# Designing a minibinder against a CsbD family protein

The target, a CsbD family protein from unclassified Acidobacteriota, or possibly one domain of it: MARKSRLTRVAVKIGTAMGKADRKVQKVARAGSLAKKELDDISKQVDALKRQLQKTAKRLKHALS

The starting design, a 91-residue minibinder: SNAASKIALIIKKIISARNGLKILQAITESNDEISHELIKLKKAAKDDDDDEKKLLKKLIKKMLKAAEDAEKAADDLNEFIKKVKKLMKAQ

In silico complex, binder last:
């Protein structure tokens, strides 16, 4: 049975995901006439990702017994 | 002039927000994938391996922490976007 190998692979993936969560944001320039629409679009997508993360956290809390 | 410099700064901040979104998207997808794998492994775990059950609970707790940290990062990105919008209105 390869259960320990699968656990090792998952542990590596968790370490990678935790490392990525410490990542930061960087910058380059573009024309300002689209600025408001771009910010509104980004905010909508951030809100959707936050809802997805909340569902993930809820599933994990449930799995903890 | 001053106005051109301020416009360039605002554009740089918007590009930073877009890059932050890309990073958050990758983190969200990874957290979802890993969480499904962990739950699958926990359901398949048998009572005959106490060390495996202990490790799985520890990993699920670590993944829960990672998901919660990612939620805070989403809030920080939204706060950054609000600050950029305020900067644009001040112009």
């Amino acid at each position: 049975m390869a259960r320990k190998s699968r656990l090792t692979r998952v542990a590596v993936k968790i370490g990678t995901a935790m490392g990525k969560a410490d990542r930061k944001v960087q910058k380059v320039a573009r024309a300002g006439s689209l600025a408001k629409k771009e910010l509104d679009d980004i905010s909508k997508q951030v809100d959707a990702l936050k809802r997805q993360l909340q569902k993930t956290a809820k599933r994990l809390k449930h799995a903890l017994s | 002039s001053n106005a051109a410099s301020k416009i360039a700064l605002i554009i740089k901040k918007i590009i930073s927000a877009r890059n932050g979104l890309k990073i958050l998207q990758a983190i969200t997808e990874s957290n979802d994938e890993i969480s499904h794998e962990l739950i699958k492994l926990k359901k398949a775990a048998k009572d005959d391996d106490d060390d495996e059950k202990k490790l799985l609970k520890k990993l699920i707790k670590k993944m829960l922490k990672a998901a919660e940290d990612a939620e805070k990062a989403a809030d920080d990105l939204n706060e950054f976007i609000k600050k950029v919008k305020k900067l644009m209105k001040a112009q």

The binder lays two helices along a helical stretch of the target, roughly A35 to L64. There the target presents a hydrophobic stripe, including L39, I42, V46, L49, L53 and L60, bordered by charged residues such as E38, D40, K50 and R59. The starting design also touches the target's N-terminal half.

All structures and binding effects here are computed predictions, not measurements. Each round mutates the baseline, the best binder so far, which at first is the starting design.

## Along the two binder helices

Is D32E+K85F predicted to be an improvement or a regression in binding?

Neither; it performs on par, and the baseline stays. On the first helix, position 32 trades a salt bridge with target R59 for a hydrogen bond to target Q52. On the second, F85 still lies against target L39 but cannot pair charges with target D40 as lysine does. The pose shifts, and neither salt bridge seems essential.

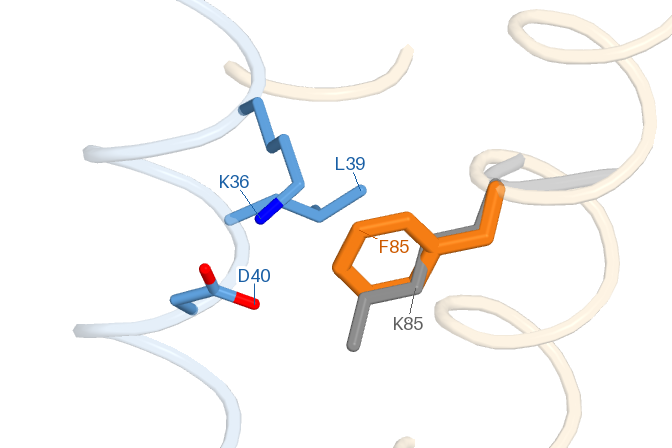
K85F near target K36, L39 and D40, with the old binder laid onto the new pose; old side chains are gray, new ones orange and target residues blue. In every panel, a dashed line is a polar contact in that particular model; only those that persist from model to model count as bonds in the text.

Is I27W+T28N expected to outperform the baseline?

No, it underperforms badly and is dropped. The binder's I27 rests against target K20 and A21, whereas tryptophan keeps only A21. Binder T28 sits among target L49, Q52 and L53; asparagine stays by the leucines and hydrogen-bonds to Q52. A bulky ring may fit poorly, or an amide may suit the leucines less than threonine's methyl group does.

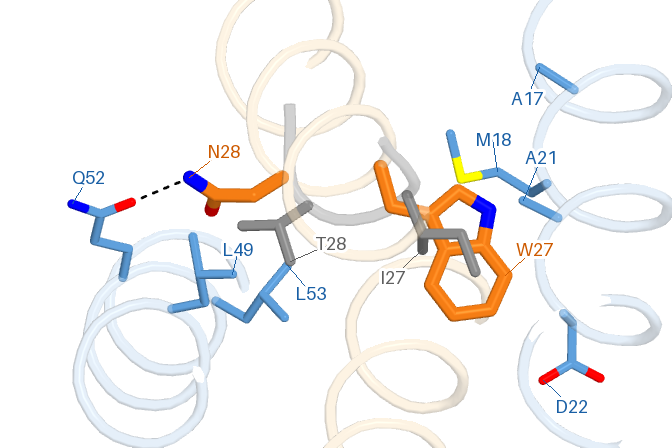
I27W+T28N with target A21, L49, Q52 and L53.

With S16D+D75M, would the modelled complex be more or less stable?

Less stable, so the baseline stands. Binder S16 only grazes target K27, and aspartate makes fuller contact without forming a salt bridge. Binder D75 loses its salt bridge with target K50, which methionine hardly reaches, while binder E71 slips off target L53. The lost charge pair is a plausible cause.

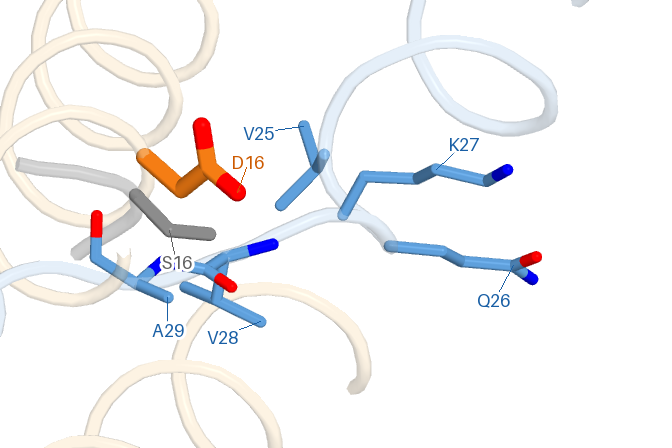
S16D beside target residues V25 to A29.

## Around target L53 and L60

Predicted gain, loss or no change from S35K+K62L?

A loss, and neither mutation is kept. The binder's small S35 faces target L60. Lysine spreads across target T56, R59 and L60, and the salt bridge from binder D32 to target R59 disappears, perhaps disturbed by the added positive charge. At binder position 62, leucine firms up a faint contact with target M18.

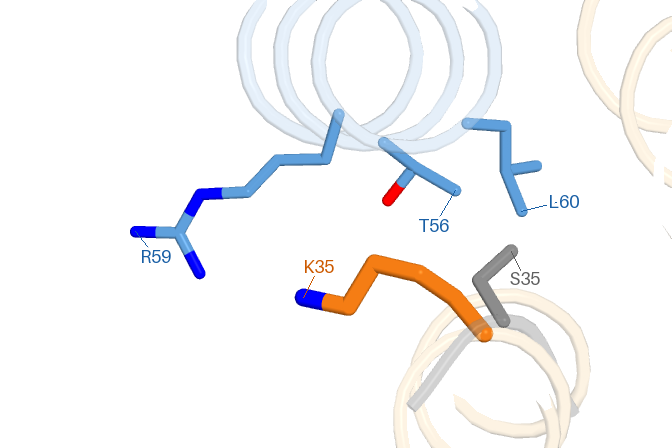
S35K with target T56, R59 and L60.

Would N19M+M63Y change the predicted binding?

Yes, it becomes far weaker, and the variant is discarded. The model cannot place it reliably, so there are no new contacts to interpret. In the baseline, binder N19 has no lasting target contact, while binder M63 lies against target L60. Crowding by the rigid tyrosine ring is a reasonable guess.

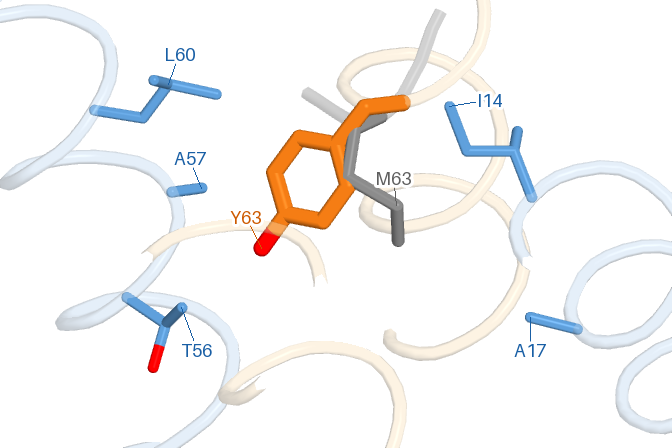
M63Y with target I14, A17, T56, A57 and L60.

Is I11A+A70R harmful or helpful in the prediction?

Harmful, apparently, so the baseline is unchanged. Shortening binder I11 removes only a glancing contact with target A31 and G32. Binder R70 touches target L53, as alanine does, and adds a salt bridge with target D22. However, binder L21 leaves target V46 and binder M63 leaves target L60. The new charge pair may come at the cost of hydrophobic fit.

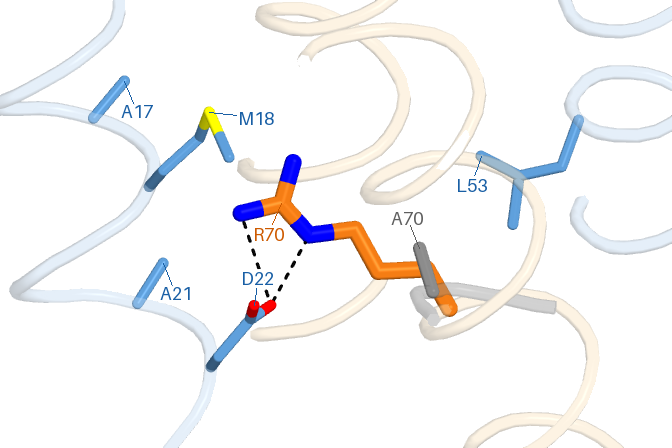
A70R with target A21, D22 and L53.

Is S35A+M63T a predicted improvement or a regression?

An improvement, and it becomes the baseline. Both binder positions touch target L60 before and after, so the contacts alone do not explain the gain. Alanine sheds a hydroxyl beside that leucine and favors a helix, while threonine takes less room than methionine. Compact side chains may let the helices settle closer, though neither mutation can be credited alone.

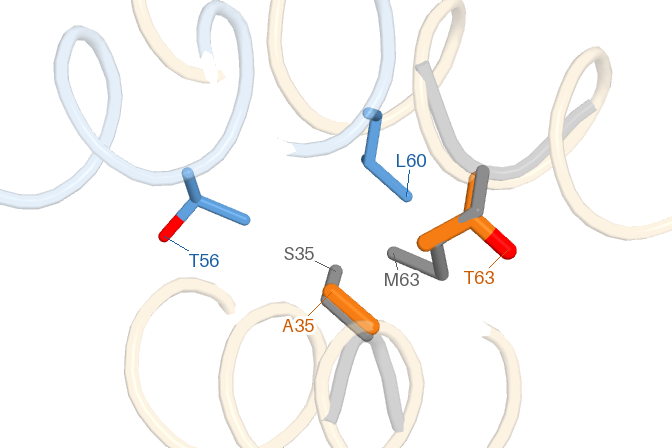
S35A+M63T near target T56 and L60, with the old binder laid onto the new pose.

Is A35I+D75N expected to bind better than this baseline?

No, it falls far behind and is dropped. Its position on the target is too uncertain to read contacts from. Isoleucine puts a branched side chain where binder A35 meets target L60, and asparagine removes the charge that pairs binder D75 with target K50. Both echo earlier losses, with a larger residue at 35 or a neutral one at 75.

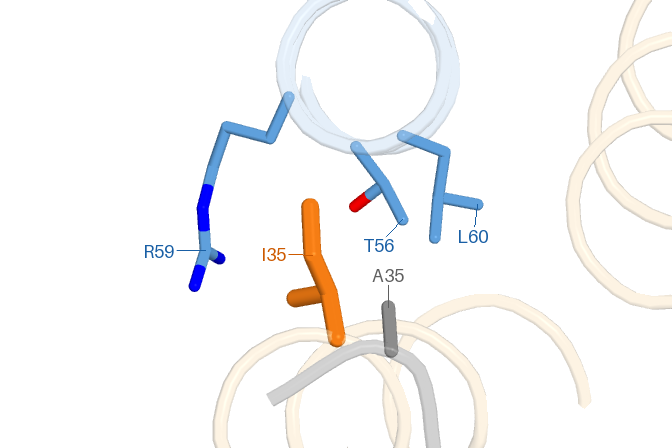
A35I near target T56, R59 and L60, with the variant laid onto the earlier design's pose.

## The two ends of the hydrophobic stripe

Would R18E+I60F make the computed complex more or less stable?

Much less stable, so the baseline holds. Binder R18 forms salt bridges with target E38 and D41 and leans on target I42. Glutamate loses these and puts a negative charge near target E38, making repulsion the likelier culprit. At the other end, binder F60 keeps isoleucine's contacts with target L60 and L64 and adds target A63.

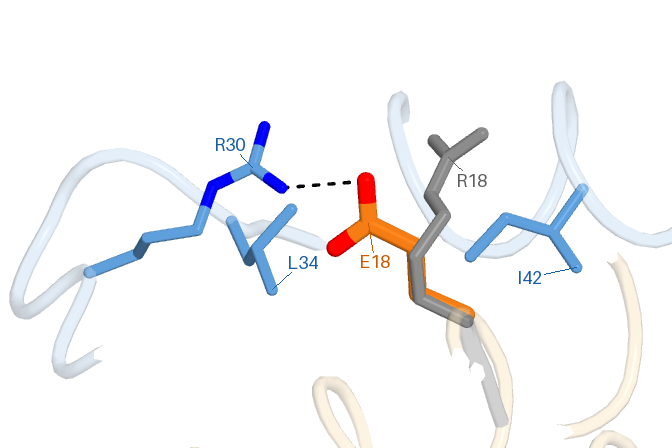
R18E near target R30, L34 and I42, with the old binder laid onto the new pose.

Does the model show a gain, a loss or no change from N19A+I60M?

Essentially no change, and the baseline stays. Binder position 19 remains out of steady contact. Binder M60 covers target L60, A63 and L64, as phenylalanine does. This flexible hydrophobic replacement is tolerated, which fits with the charge reversal being the main trouble in the previous round.

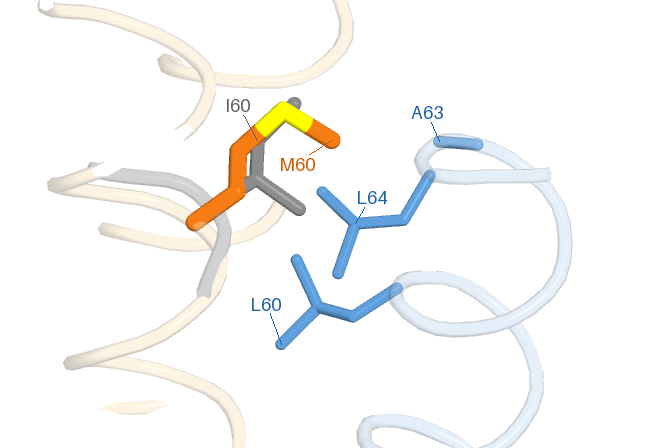
I60M with target L60, A63 and L64.

Would N19A+V84I be expected to bind any differently?

No, not appreciably, so it is not adopted. Binder A19 again has no steady partner, and isoleucine at binder position 84 meets target L39 just as valine does. The pose shifts, and binder E71 moves its hydrogen bond from the backbone of target Q54 to the side chain. The extra carbon finds no new partner.

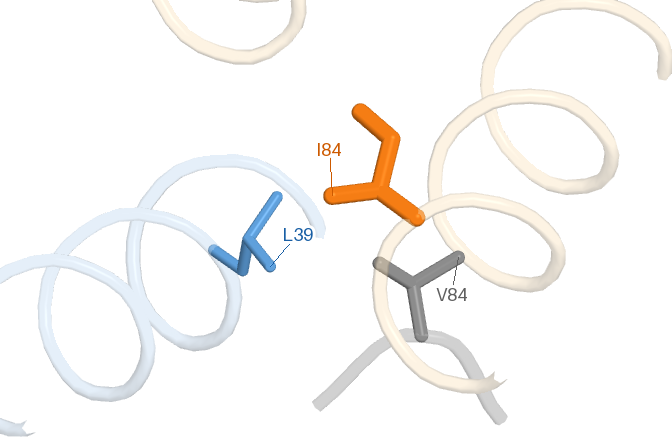
V84I beside target L39.

## The middle of the stripe

Is L21F+K22L predicted to be harmful or helpful?

Neither, apparently, and the baseline remains. Binder L21 nestles among target I42, Q45 and V46; phenylalanine exchanges I42 for target L49. Binder position 22 goes from no steady contact to brushing target R3. The pose shifts, and binder R18 loses its salt bridge with target D41. This patch seems to accept either hydrophobic shape.

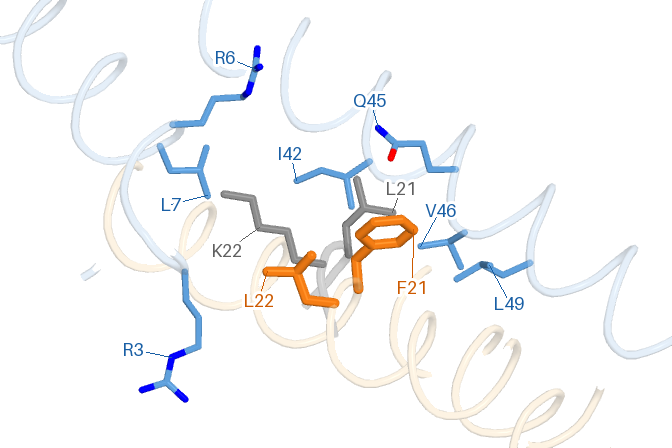
L21F+K22L with target R3, I42, Q45, V46 and L49.

In modelled binding, is E68Q+L77Y an improvement or a regression?

A large regression, and it is discarded. Binder position 68 only skims target K61 with either side chain. Tyrosine at binder position 77 still meets target V46, as leucine does, but the pose shifts. Binder I14 leaves target L39, binder L21 leaves target V46, and binder R18 parts from target D41. The larger ring may be wedging the first helix away.

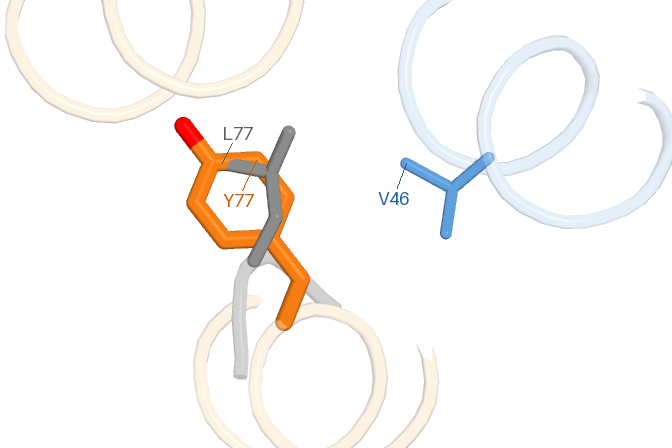
L77Y beside target V46.

Is E71I+N78M predicted to outperform the baseline?

Yes, it does, and both mutations are carried forward. Binder I71 gives up glutamate's hydrogen bond to the backbone of target Q54, keeps touching target L53 and Q54, and adds target K50. Binder M78 gives up asparagine's hydrogen bonds to target S43 and D47 but stays on target V46. The pose shifts, bringing binder N31 against target L53. Nonpolar cover may be worth more here than hydrogen bonds that compete with water, though each mutation's share is unknown.

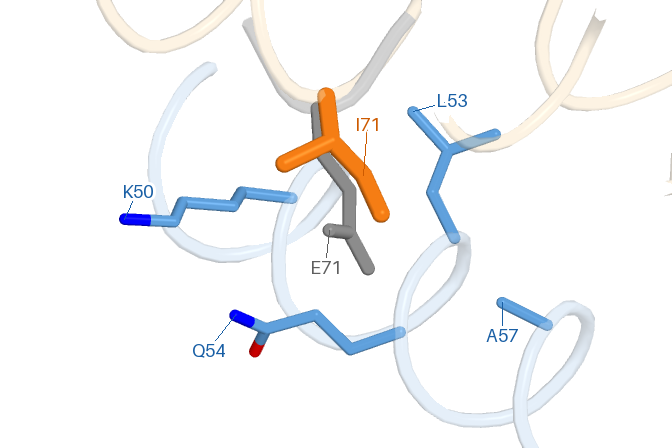
E71I with target K50, L53, Q54 and A57, with the old binder laid onto the new pose.

## Near target L39 and the C-terminal end

With K62A+E68D, would the predicted complex be more or less stable?

About equally stable, so the baseline is kept. Neither lysine nor alanine at binder position 62 holds a target contact in this pose. Shortening binder E68 moves its faint touch from target K61 to target A57. Both positions appear peripheral.

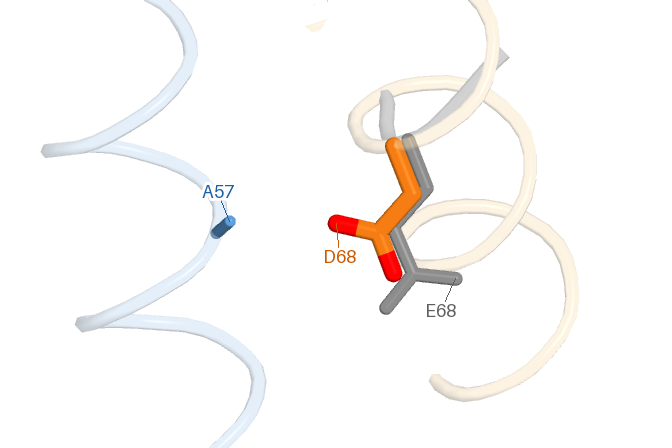
E68D beside target A57, with the old binder laid onto the new pose.

Computed gain, loss or no change from V84T+K85Q?

No real change, and neither is kept. Binder T84, similar in shape to valine, still touches target L39. So does binder Q85, although lysine's salt bridge with target D40 is gone. As in the first round, that charge pair looks dispensable.

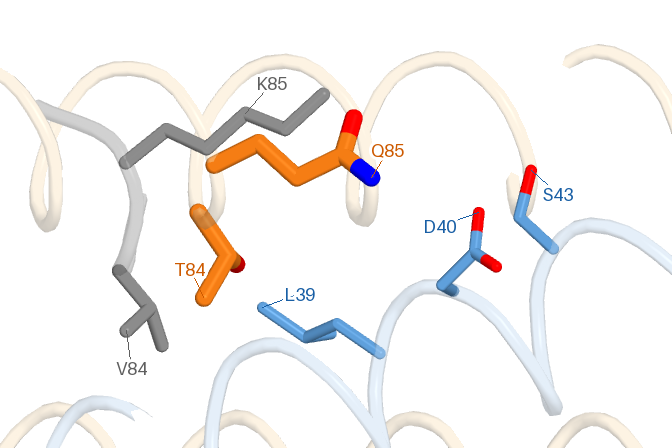
V84T+K85Q with target L39, D40 and S43.

Would K12R+I60L alter the expected binding?

No, hardly at all, so the baseline stands. Binder position 12 stays positive and without a steady partner. Leucine at binder position 60 keeps target L64 and trades target L60 for target A63, remaining on nonpolar surface. Binder R18 also comes close to the like-charged target R3, with no evident net penalty.

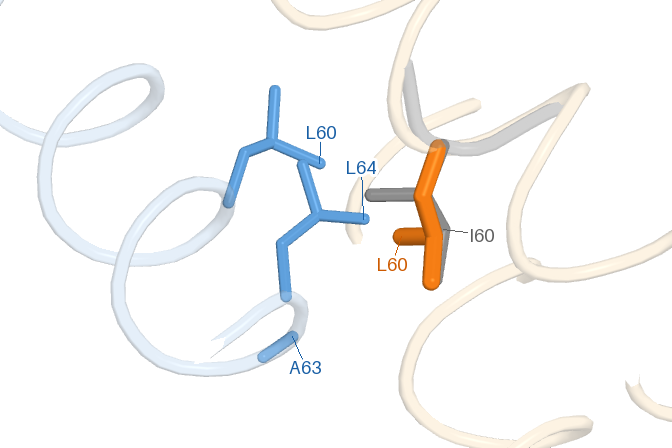
I60L near target L60, A63 and L64, with the old binder laid onto the new pose.

Does the model find D32V+K85Q harmful or helpful?

Neither, it seems, and the baseline stays. Binder D32 hydrogen-bonds to target T56 and pairs with target R59, whereas valine only brushes target Q52 and T56. Binder Q85 again keeps target L39 and loses target D40, and the pose shifts. These polar links may be exposed enough that water readily replaces them.

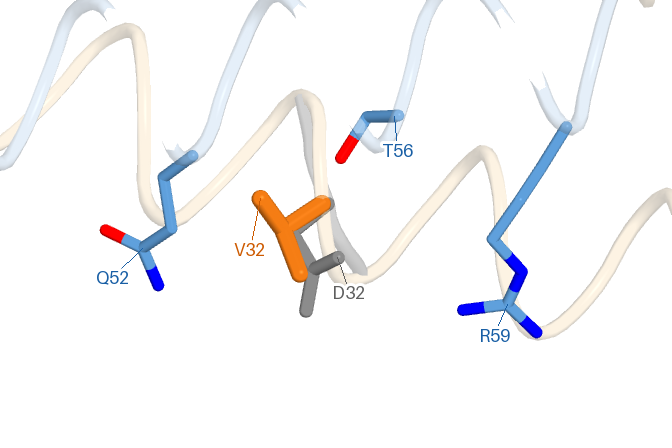
D32V with target Q52, T56 and R59.

For predicted binding, is A45L+I60L an improvement or a regression?

Neither; it matches the baseline and is not adopted. Binder position 45, in the loop between the helices, makes no steady target contact as alanine or leucine. Binder L60 again settles on target A63 and L64, an apparently even trade for isoleucine's contacts.

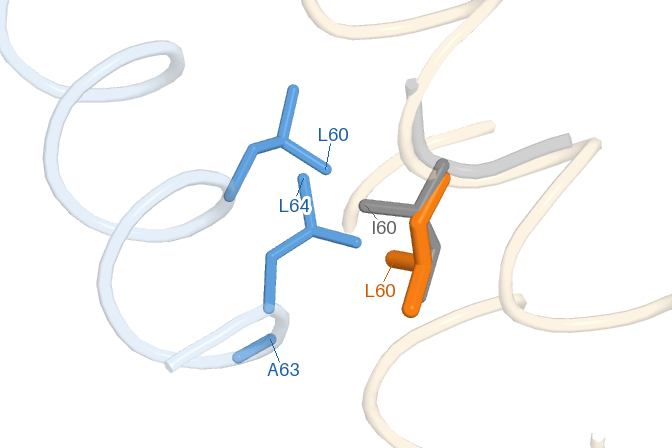
I60L with target L60, A63 and L64.

## What this target wants

The best design carries S35A+M63T+E71I+N78M. It is predicted to bind far better than the start, through a confidently modelled interface.

Its sequence: SNAASKIALIIKKIISARNGLKILQAITESNDEIAHELIKLKKAAKDDDDDEKKLLKKLIKKTLKAAEDAIKAADDLMEFIKKVKKLMKAQ

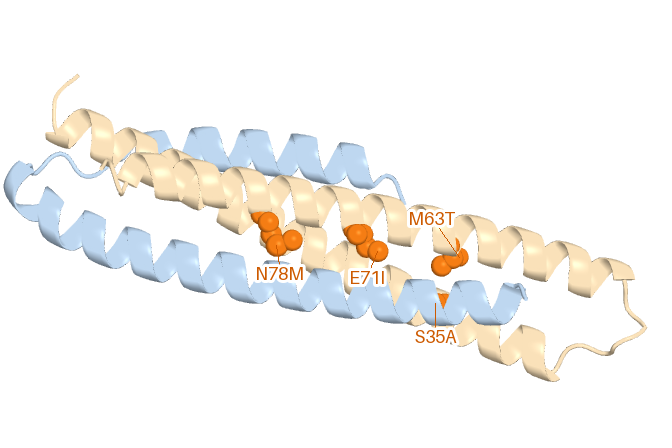
The final complex, with the target pale blue, the binder pale orange and side chains that differ from the start as orange spheres.

The predictions favor continuous, well-fitted nonpolar cover along the target's stripe. Binder I14, I81, V84 and M88 gather around target A35 to I42. Binder L21, L77 and M78 cover target V46, and binder L24, T28, A70 and I71 line target L49 to L53. Binder A35, I60, T63 and L64 surround target L60. Because mutations come in pairs, the preferences at single positions are inferences.

Near target L60, the predictions favor compact residues at binder positions 35 and 63, while binder position 60 accepts isoleucine, leucine or methionine. They also favor hydrophobic side chains at binder positions 71 and 78, even at the cost of hydrogen bonds.

The charges that look worth keeping are binder R18, facing target E38 and D41, and binder D75, facing target K50. The salt bridges of binder D32 and K85 appear optional.

The predictions disfavor variants that reverse the charge at binder position 18, neutralize 75, put larger side chains at 35 or 70, pair W27 with N28, or place tyrosine at 63 or 77. On this target, fit along the stripe appears to matter more than added contacts.